The starting design is a 94-residue minibinder with three helices, set against ribose-5-phosphate isomerase from Clostridiaceae (the target sequence may be a single domain of the protein).

Target sequence: MSIEEKYELIIRAICEVKGIEKDDIFTILKDNNCKYLLFLMMRKYKCNYTDRVKEKLNINNNRTINTNLKKAKEKFLINRDFRETYFEISNLVQNEIKKTGEKIS

Starting design: SSVLRYLRYLEGFADDFFAKIAKKMARASSGDDDDDDDIDDMLDDFAEIYDDFLLDLSEDGAFGRYVAALKRMVKRRQRRFKRAARALRRRRRR

Backbone model:
């Protein structure tokens, strides 16, 4: 599965679980919880920040990625509801990857 | 000292997570048809994120030995619960 296919799958899964319009990246980036979920899923499924992905996410420097990921990890560890949402999204992504016959390690 | 209090908060949240895993395993033991791979994935993700977050803290000049102790505690619990989950799967196959 290509980096862009992973990216699109992650966005779609977040939108589905959070009740956001399909592929509405702008709403994801405006809501800190959705944004934190995005960074955690990118990390889990090794979706690299290519120039195209950074452009789609409006990321201008890598410090922004690191700062948001640190905050996302903290929220995952301390907030039960956030953690449950994380696992729901991860299950959706994992099931779609199974349909394509690939595994993410 | 405020870092120590924060690290104690993180330890408490790990306790809460593993208590939830224990309840989930108890339900699986009573014959509910839950996906045992779900538990393994939950344990792996929690332990990895916990370890990564503590590594981030130590790079910011946190308490090295106490951070290492927390990492070991989470890893021991992760391994223990995964072993218990594997044993449960073997019994169900009889």
């Amino acid at each position: 599965m290509s980096i862009e296919e992973k990216y699109e799958l992650i966005i779609r899964a977040i939108c589905e679980v959070k009740g956001i319009e399909k592929d509405d990246i702008f709403t994801i980036l405006k809501d800190n919880n959705c944004k934190y979920l995005l960074f955690l899923m990118m990390r889990k499924y090794k979706c690299n920040y290519t120039d195209r992905v950074k452009e789609k996410l409006n990321i201008n420097n890598n410090r922004t990625i690191n700062t948001n990921l640190k905050k996302a990890k903290e929220k995952f560890l301390i907030n039960r509801d956030f953690r449950e949402t994380y696992f729901e999204i991860s299950n959706l992504v994992q099931n779609e990857i199974k349909k394509t016959g690939e595994k993410i390690s | 000292s405020s870092v120590l209090r924060y690290l104690r908060y993180l330890e408490g949240f790990a306790d809460d997570f593993f208590a939830k895993i224990a309840k989930k395993m108890a339900r699986a033991s009573s014959g509910d048809d839950d996906d045992d791979d779900d538990i393994d994935d939950m344990l792996d993700d929690f332990a990895e994120i916990y370890d990564d977050f503590l590594l981030d803290l130590s790079e910011d000049g946190a308490f090295g030995r106490y951070v290492a102790a927390l990492k070991r505690m989470v890893k021991r619990r992760q391994r223990r619960f995964k072993r218990a989950a594997r044993a449960l799967r073997r019994r169900r196959r009889r």

Binder helices 1 and 2 lie against a helical part of the target. The binder's F13, F17, F46, I49, Y50 and F53 together cover the target's F76, L77, I78 and F87. Around them, the binder's D41, D45, E48, D52 and D56 form salt bridges with the target's R43, K44 and K73, while its Y6 hydrogen-bonds to target E74. All structures and outcomes here are computed, and none was measured in an experiment. Each trial mutates the best design so far and is compared with it.

Trial 1. What happens when helix 2 receives M42->E and F53->Y?

Result: Predicted affinity is essentially unchanged, and neither mutation is kept. E42 rests on target F87 as the methionine did. Y53 stays against the target's E74 and L77, reaches its K70 and adds a hydrogen bond to E74. An extra polar contact need not pay, perhaps because it replaces bonds to water.

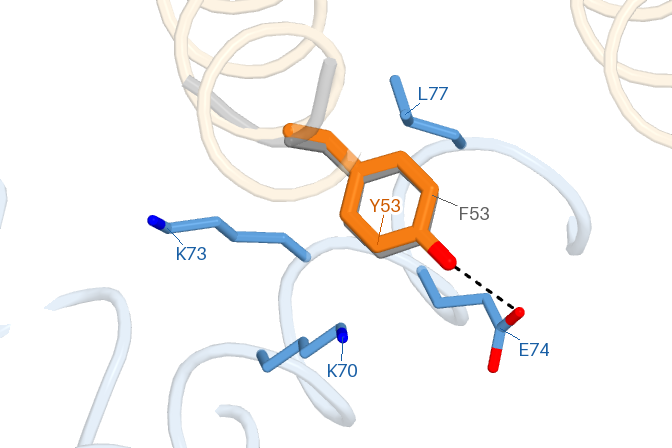
F53->Y beside the target's K70, K73, E74 and L77, with the old side chain gray, the new one orange and target residues blue. These views use one predicted model apiece and draw its polar contacts as dashes; the text counts only contacts that most of the models share.

Trial 2. How does the design respond to F17->L and K20->Y in helix 1, with E48->R in helix 2?

Result: The predicted loss is large, and the starting design stays. The variant cannot be placed reliably on the target, so only the old contacts offer clues. F17 lay against target R83 and F87, K20 paired with target E84, and E48 paired with target R43. Shrinking the ring, removing a positive charge and facing arginine with arginine could each contribute.

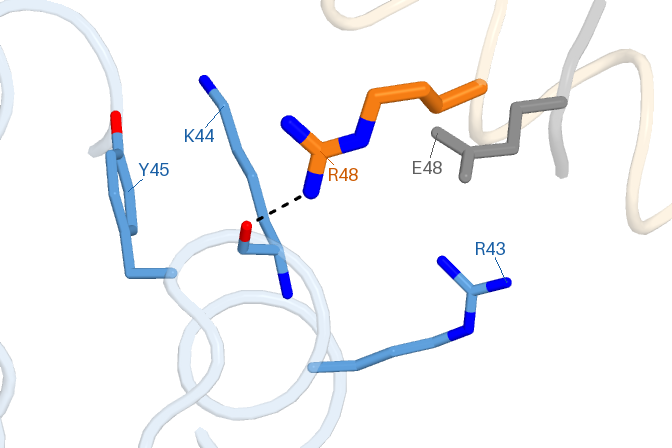
E48->R near the target's R43, K44 and Y45.

Trial 3. What follows from F13->N in helix 1 and D38->Q in helix 2?

Result: Predicted affinity rises, and both mutations are carried forward. The smaller N13 still touches target L77 and I78, and the binder's Y9 and Y6 now settle against target I78 and E74, respectively. Removing the ring may let helix 1 sit closer. Q38 only grazes target F87 and N91, much as the aspartate grazed N91, but its loss of charge could also matter.

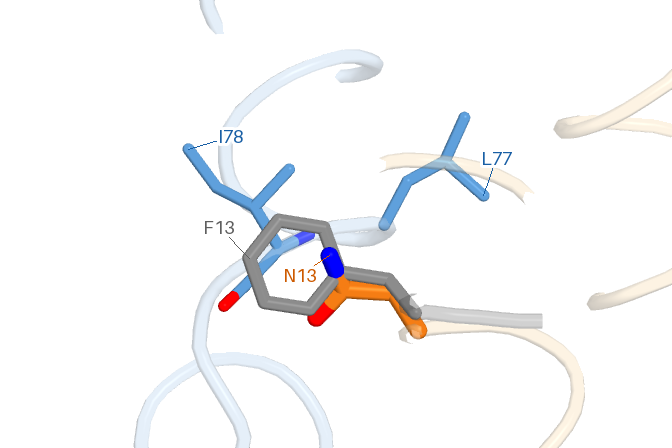
F13->N beside the target's L77 and I78.

Trial 4. How do Q38->L and I49->Q, both in helix 2, fare?

Result: The variant underperforms in silico and is dropped. L38 makes firmer contact with target N91. Q49 keeps target F76 and hydrogen-bonds to target Y86, but gives up the isoleucine's packing on K73 and L77. The salt bridge from binder E48 to target R43 also disappears. A polar amide may be a poor filling for this largely hydrophobic spot.

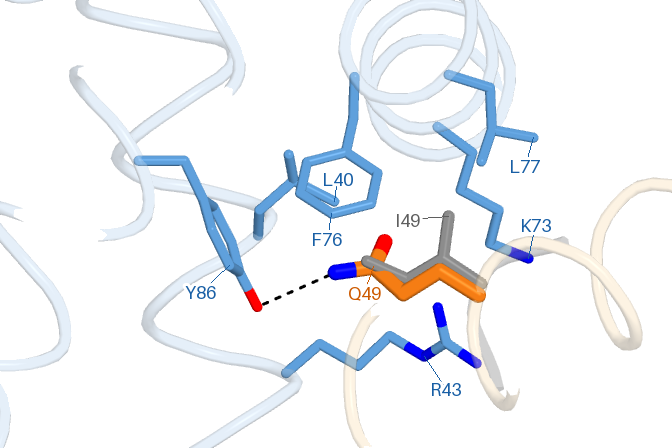
I49->Q among the target's L40, R43, K73, F76, L77 and Y86.

Trial 5. What is the effect of M42->Q and I49->F in helix 2, plus K71->R in helix 3?

Result: There is a predicted gain, and all three mutations join the best design so far. F49 keeps target K73 and F76 and trades L77 for L40 and Y86, offering them a broad nonpolar face. Q42 still lies on target F87, and position 71 has no lasting target contact with either residue. Elsewhere, binder Q38 hydrogen-bonds to target N91, and binder K24 takes over from K20 in bridging to target E84. The credit cannot be assigned to one mutation.

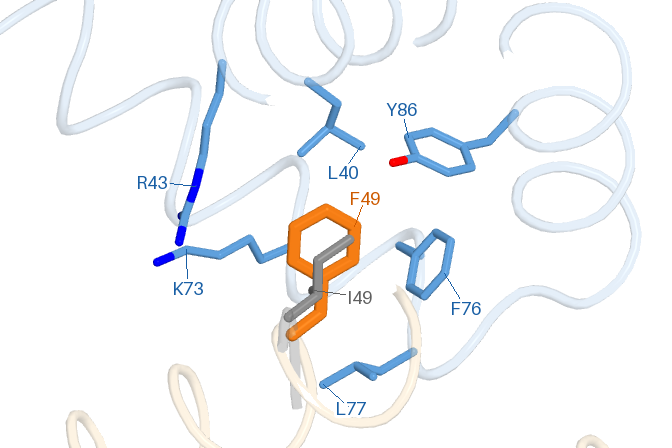
I49->F with the target's L40, R43, K73, F76, L77 and Y86.

Trial 6. What do Y9->F and N13->L in helix 1 do alongside D41->E in helix 2?

Result: Predicted affinity falls, so the mutations are discarded. L13 touches target L77 and I78 as the asparagine did, and E41 preserves the salt bridge to target K44. However, F9 loses the tyrosine's hold on target I78, and binder F17 leaves target R83. Making helix 1 more hydrophobic may have shifted it without improving its fit.

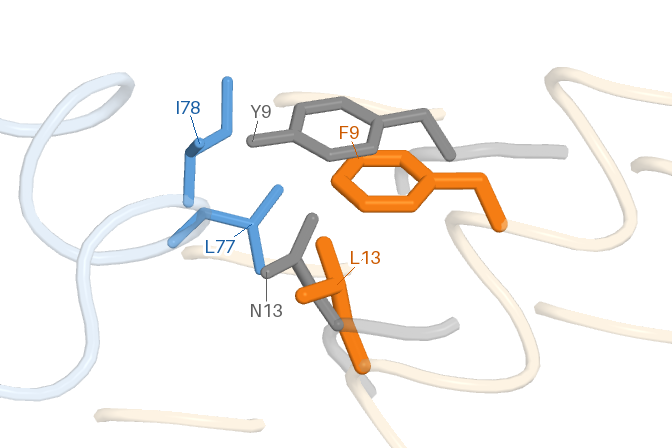
N13->L and Y9->F near the target's L77 and I78.

Trial 7. What comes of one mutation in each helix, S29->A, Y50->F and L88->I?

Result: The variant performs about equally in silico and is not adopted. Binder positions 29 and 88 make no consistent contact with the target. F50 lies on target L77 just as the tyrosine did, suggesting that the hydroxyl contributes little.

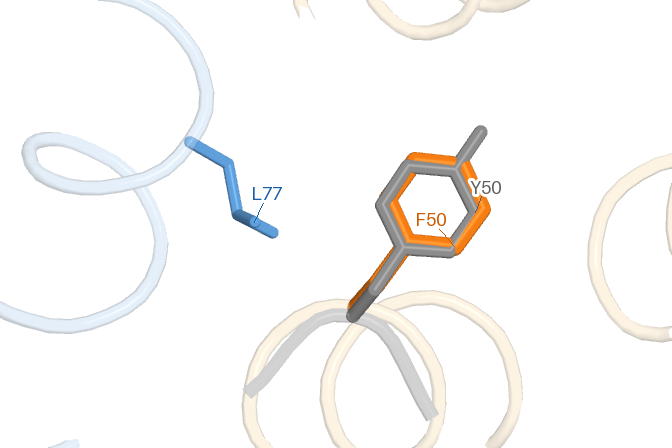
Y50->F beside the target's L77.

Trial 8. What if two helix 2 rings become aliphatic, through Y50->L and F53->I?

Result: Predicted affinity holds level, and the best design so far stands. Both new side chains still reach target L77, and I53 keeps target E74 while adding K73. Binder L10 and F49 also meet L77, whereas Y6 loses its hydrogen bond to E74 and F17 its contact with target R83. Positions 50 and 53 seem able to work with a nonpolar side chain of either kind.

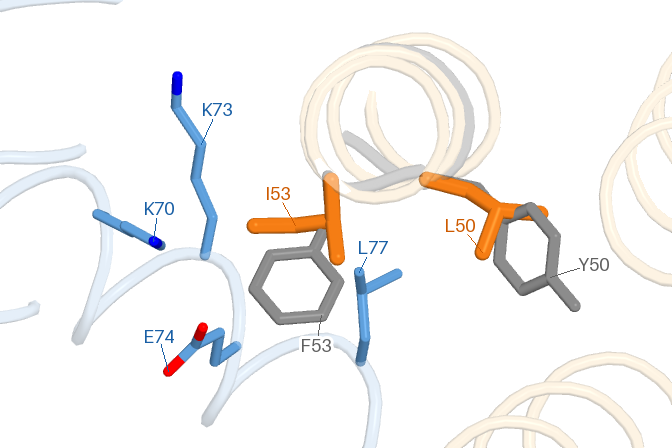
F53->I and Y50->L with the target's K70, K73, E74 and L77.

Trial 9. How does the design take Y6->F and F17->N in helix 1, with D52->W in helix 2?

Result: Predicted affinity falls sharply, and nothing is kept. F6 packs against target E74 and I78 but cannot form the tyrosine's hydrogen bond. N17 hydrogen-bonds to target R83, replacing a ring that covered both R83 and F87. W52 spreads over target L40, R43, L69 and K73 at the cost of the salt bridge to R43. Binder N13 also parts from target L77 and I78. The added bulk apparently cannot replace the lost charge pairing and helix 1 contacts.

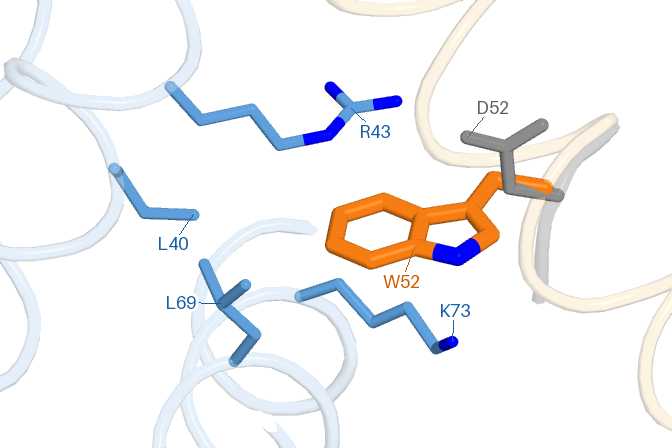
D52->W among the target's L40, R43, L69 and K73.

Trial 10. What happens with Y9->T in helix 1 and Q38->N and Y50->F in helix 2?

Result: There is no clear predicted gain or loss, so the design stays as it was. Each replacement does its predecessor's job: T9 touches target I78, N38 hydrogen-bonds to target N91, and F50 rests on target L77. New packing by binder L10 on L77 and I78 may offset the lost contacts of binder F17 with target R83 and binder K24 with target E84.

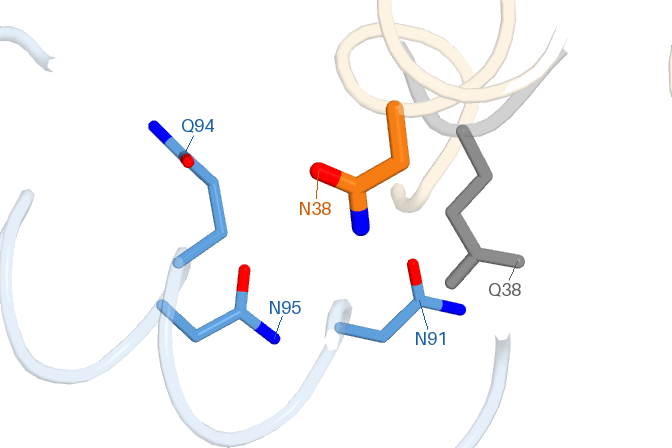
Q38->N near the target's N91, Q94 and N95.

Trial 11. What is the outcome of Y6->F in helix 1 with D41->N in helix 2?

Result: The pair brings a predicted loss and is set aside. F6 touches target I78 in place of the hydrogen bond to E74. N41, similar to aspartate in shape but uncharged, loses the salt bridge to target K44 and finds no stable partner. Either missing polar interaction could be responsible.

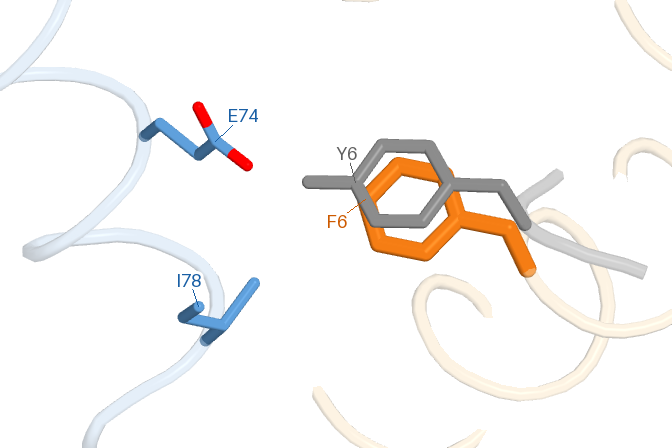
Y6->F beside the target's E74 and I78.

Trial 12. How does Y6->F fare when paired with Q38->T and F46->Y in helix 2?

Result: This combination underperforms in silico and is not retained. F6 again exchanges the bond to target E74 for contact with I78. The shorter T38 only brushes target N91, losing the glutamine's hydrogen bond. Y46 keeps the phenylalanine's contacts with target F76, L77 and R83, though binder F17 slips off R83. Every variant with F6 does worse in the predictions, but that mutation is never tested alone.

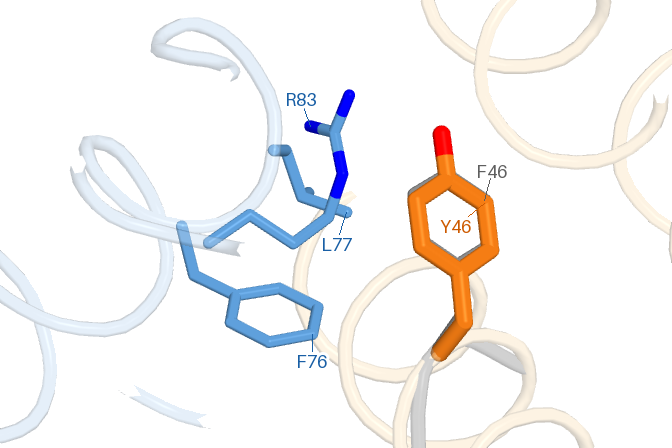
F46->Y with the target's F76, L77 and R83.

Trial 13. What do the neighboring helix 2 mutations F49->M and Y50->F produce?

Result: Predicted affinity barely moves, and neither is carried forward. The flexible M49 reaches the same target L40, K73, F76 and Y86 as the ring, along with L77. F50 again stays on L77. Position 49 appears to accept hydrophobic side chains of different shapes.

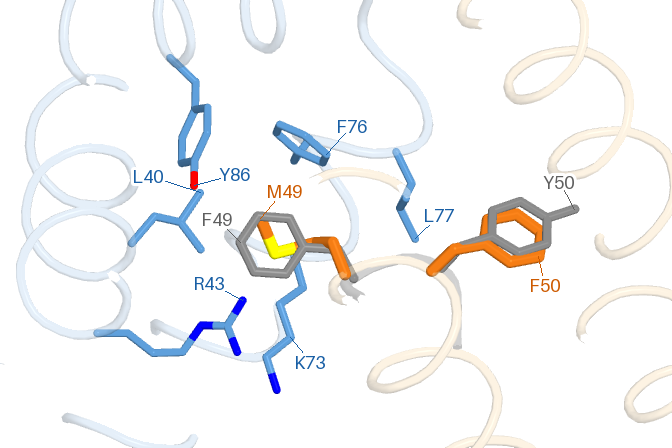
F49->M and Y50->F among the target's L40, R43, K73, F76, L77 and Y86.

Trial 14. What follows from D45->R and F46->W in the middle of helix 2?

Result: The variant underperforms by a wide margin in silico and is discarded. It has no dependable modelled position on the target. D45 had formed a salt bridge with target K44 and a hydrogen bond with target Y86, while F46 fitted against target F76, L77 and R83. Arginine would probably repel K44, and tryptophan may be too large, but their effects cannot be separated.

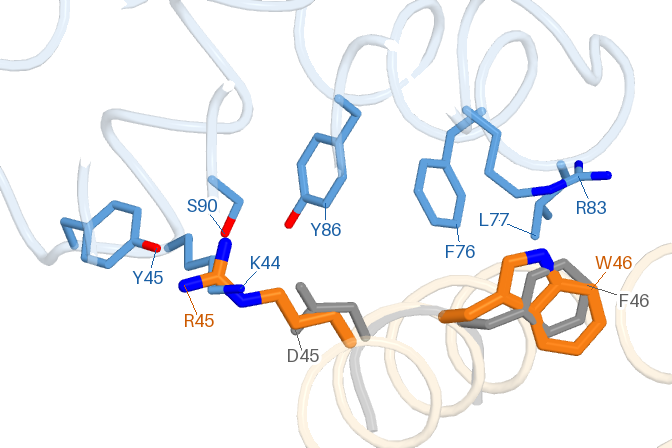
D45->R and F46->W, laid onto the earlier design's pose, with the target's K44, Y45, F76, L77, R83, Y86 and S90.

Trial 15. What is the effect of K20->V in helix 1, F49->I in helix 2 and A69->Y in helix 3?

Result: The variant outperforms the best design so far in silico and replaces it. V20 lies against target R80, where the lysine had touched E84. Binder D16 gains a salt bridge to target R83, perhaps helped by removal of the nearby positive charge. I49 restores the original packing on target K73, F76 and L77, and binder E48 now packs against target R43. Position 69 stays out of steady contact. Since both I49->F and its reversal occur in predicted gains, the accompanying mutations may matter more than that choice.

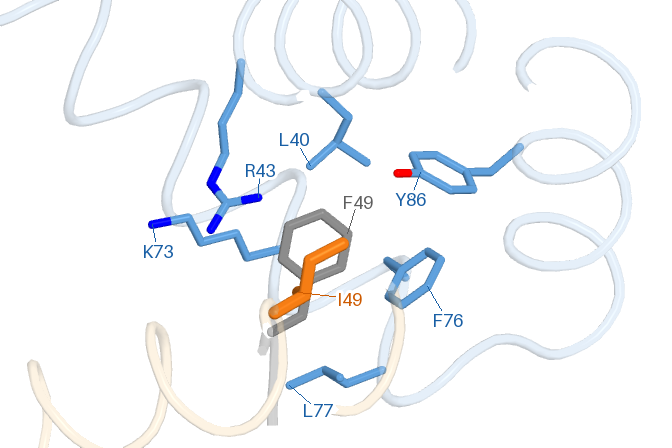
F49->I with the target's L40, R43, K73, F76, L77 and Y86.

Trial 16. What comes of A26->K and S29->A in helix 1, with R92->L in helix 3?

Result: The predicted outcome is a tie, and the mutations are left out. None of these positions holds a contact with the target before or after, which probably explains the indifference.

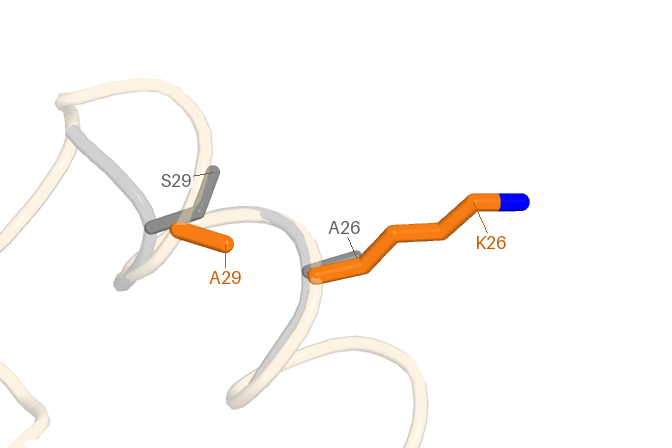
A26->K and S29->A, with no target residue close enough to be drawn.

Trial 17. How do L10->T and N13->I in helix 1 fare with I49->Y in helix 2?

Result: Predicted affinity falls, and the variant is dropped. T10 loses the leucine's slight contact with target I78, while I13 still touches L77 and I78. Y49 keeps target K73 and F76 but exchanges L77 for a hydrogen bond to Y86, as glutamine did in trial 4. The binder's Y6, Y9 and F17 lose contact with target E74, I78 and R83, respectively. A displaced helix 1 and a polar group at position 49 are both plausible causes.

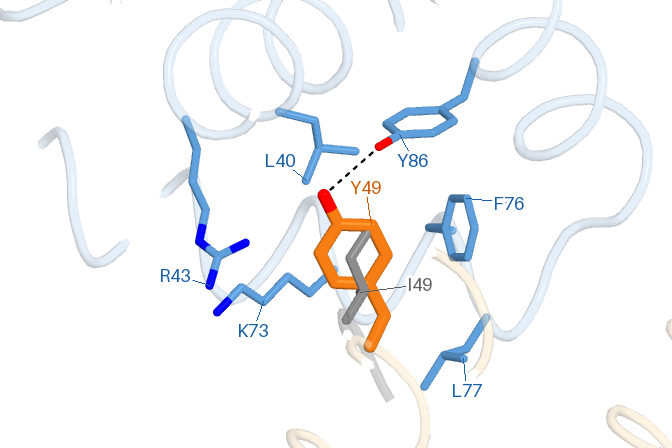
I49->Y among the target's L40, R43, K73, F76, L77 and Y86.

The best design overall comes from trial 15. It carries F13->N, K20->V, D38->Q, M42->Q, A69->Y and K71->R, with position 49 back at isoleucine. Its interface is modelled with confidence, and its predicted gain over the start is large.

Final design: SSVLRYLRYLEGNADDFFAVIAKKMARASSGDDDDDDQIDDQLDDFAEIYDDFLLDLSEDGAFGRYVAYLRRMVKRRQRRFKRAARALRRRRRR

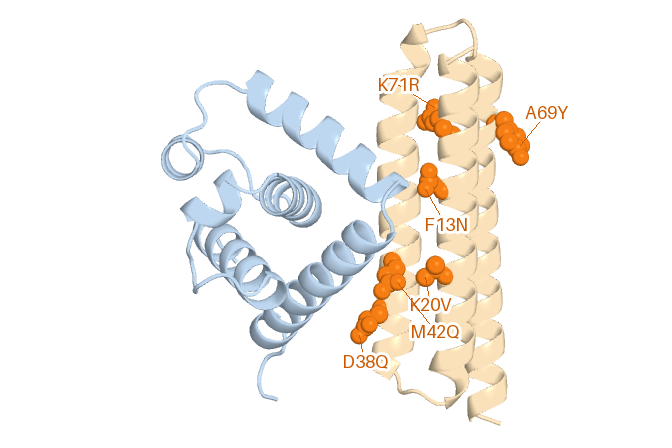
The whole final complex, with the target pale blue, the binder pale orange and side chains that differ from the start as orange spheres.

The predictions favor a binder that covers the target's F76 and L77 with nonpolar side chains at positions 46, 49, 50 and 53. Phenylalanine remains the choice at 46, isoleucine, phenylalanine or methionine serves at 49, and 50 and 53 accept aromatic or aliphatic residues. Beside this patch, they favor acidic residues: D41 and D45 for target K44, E48 and D52 for target R43, and D16 for target R80 and R83.

On helix 1, the preferred set is Y6 bonding to target E74, Y9 and a small polar N13 by I78, the F17 ring over R83 and F87, V20 against R80, and K24 paired with E84. An amide at binder position 38 suits target N91.

The predictions argue against reversing or removing the acidic charges of helix 2, replacing F17, removing the Y6 hydroxyl, or placing glutamine or tyrosine at 49 and leucine or isoleucine at 13. Because the mutations always came in groups, each of these warnings is an inference.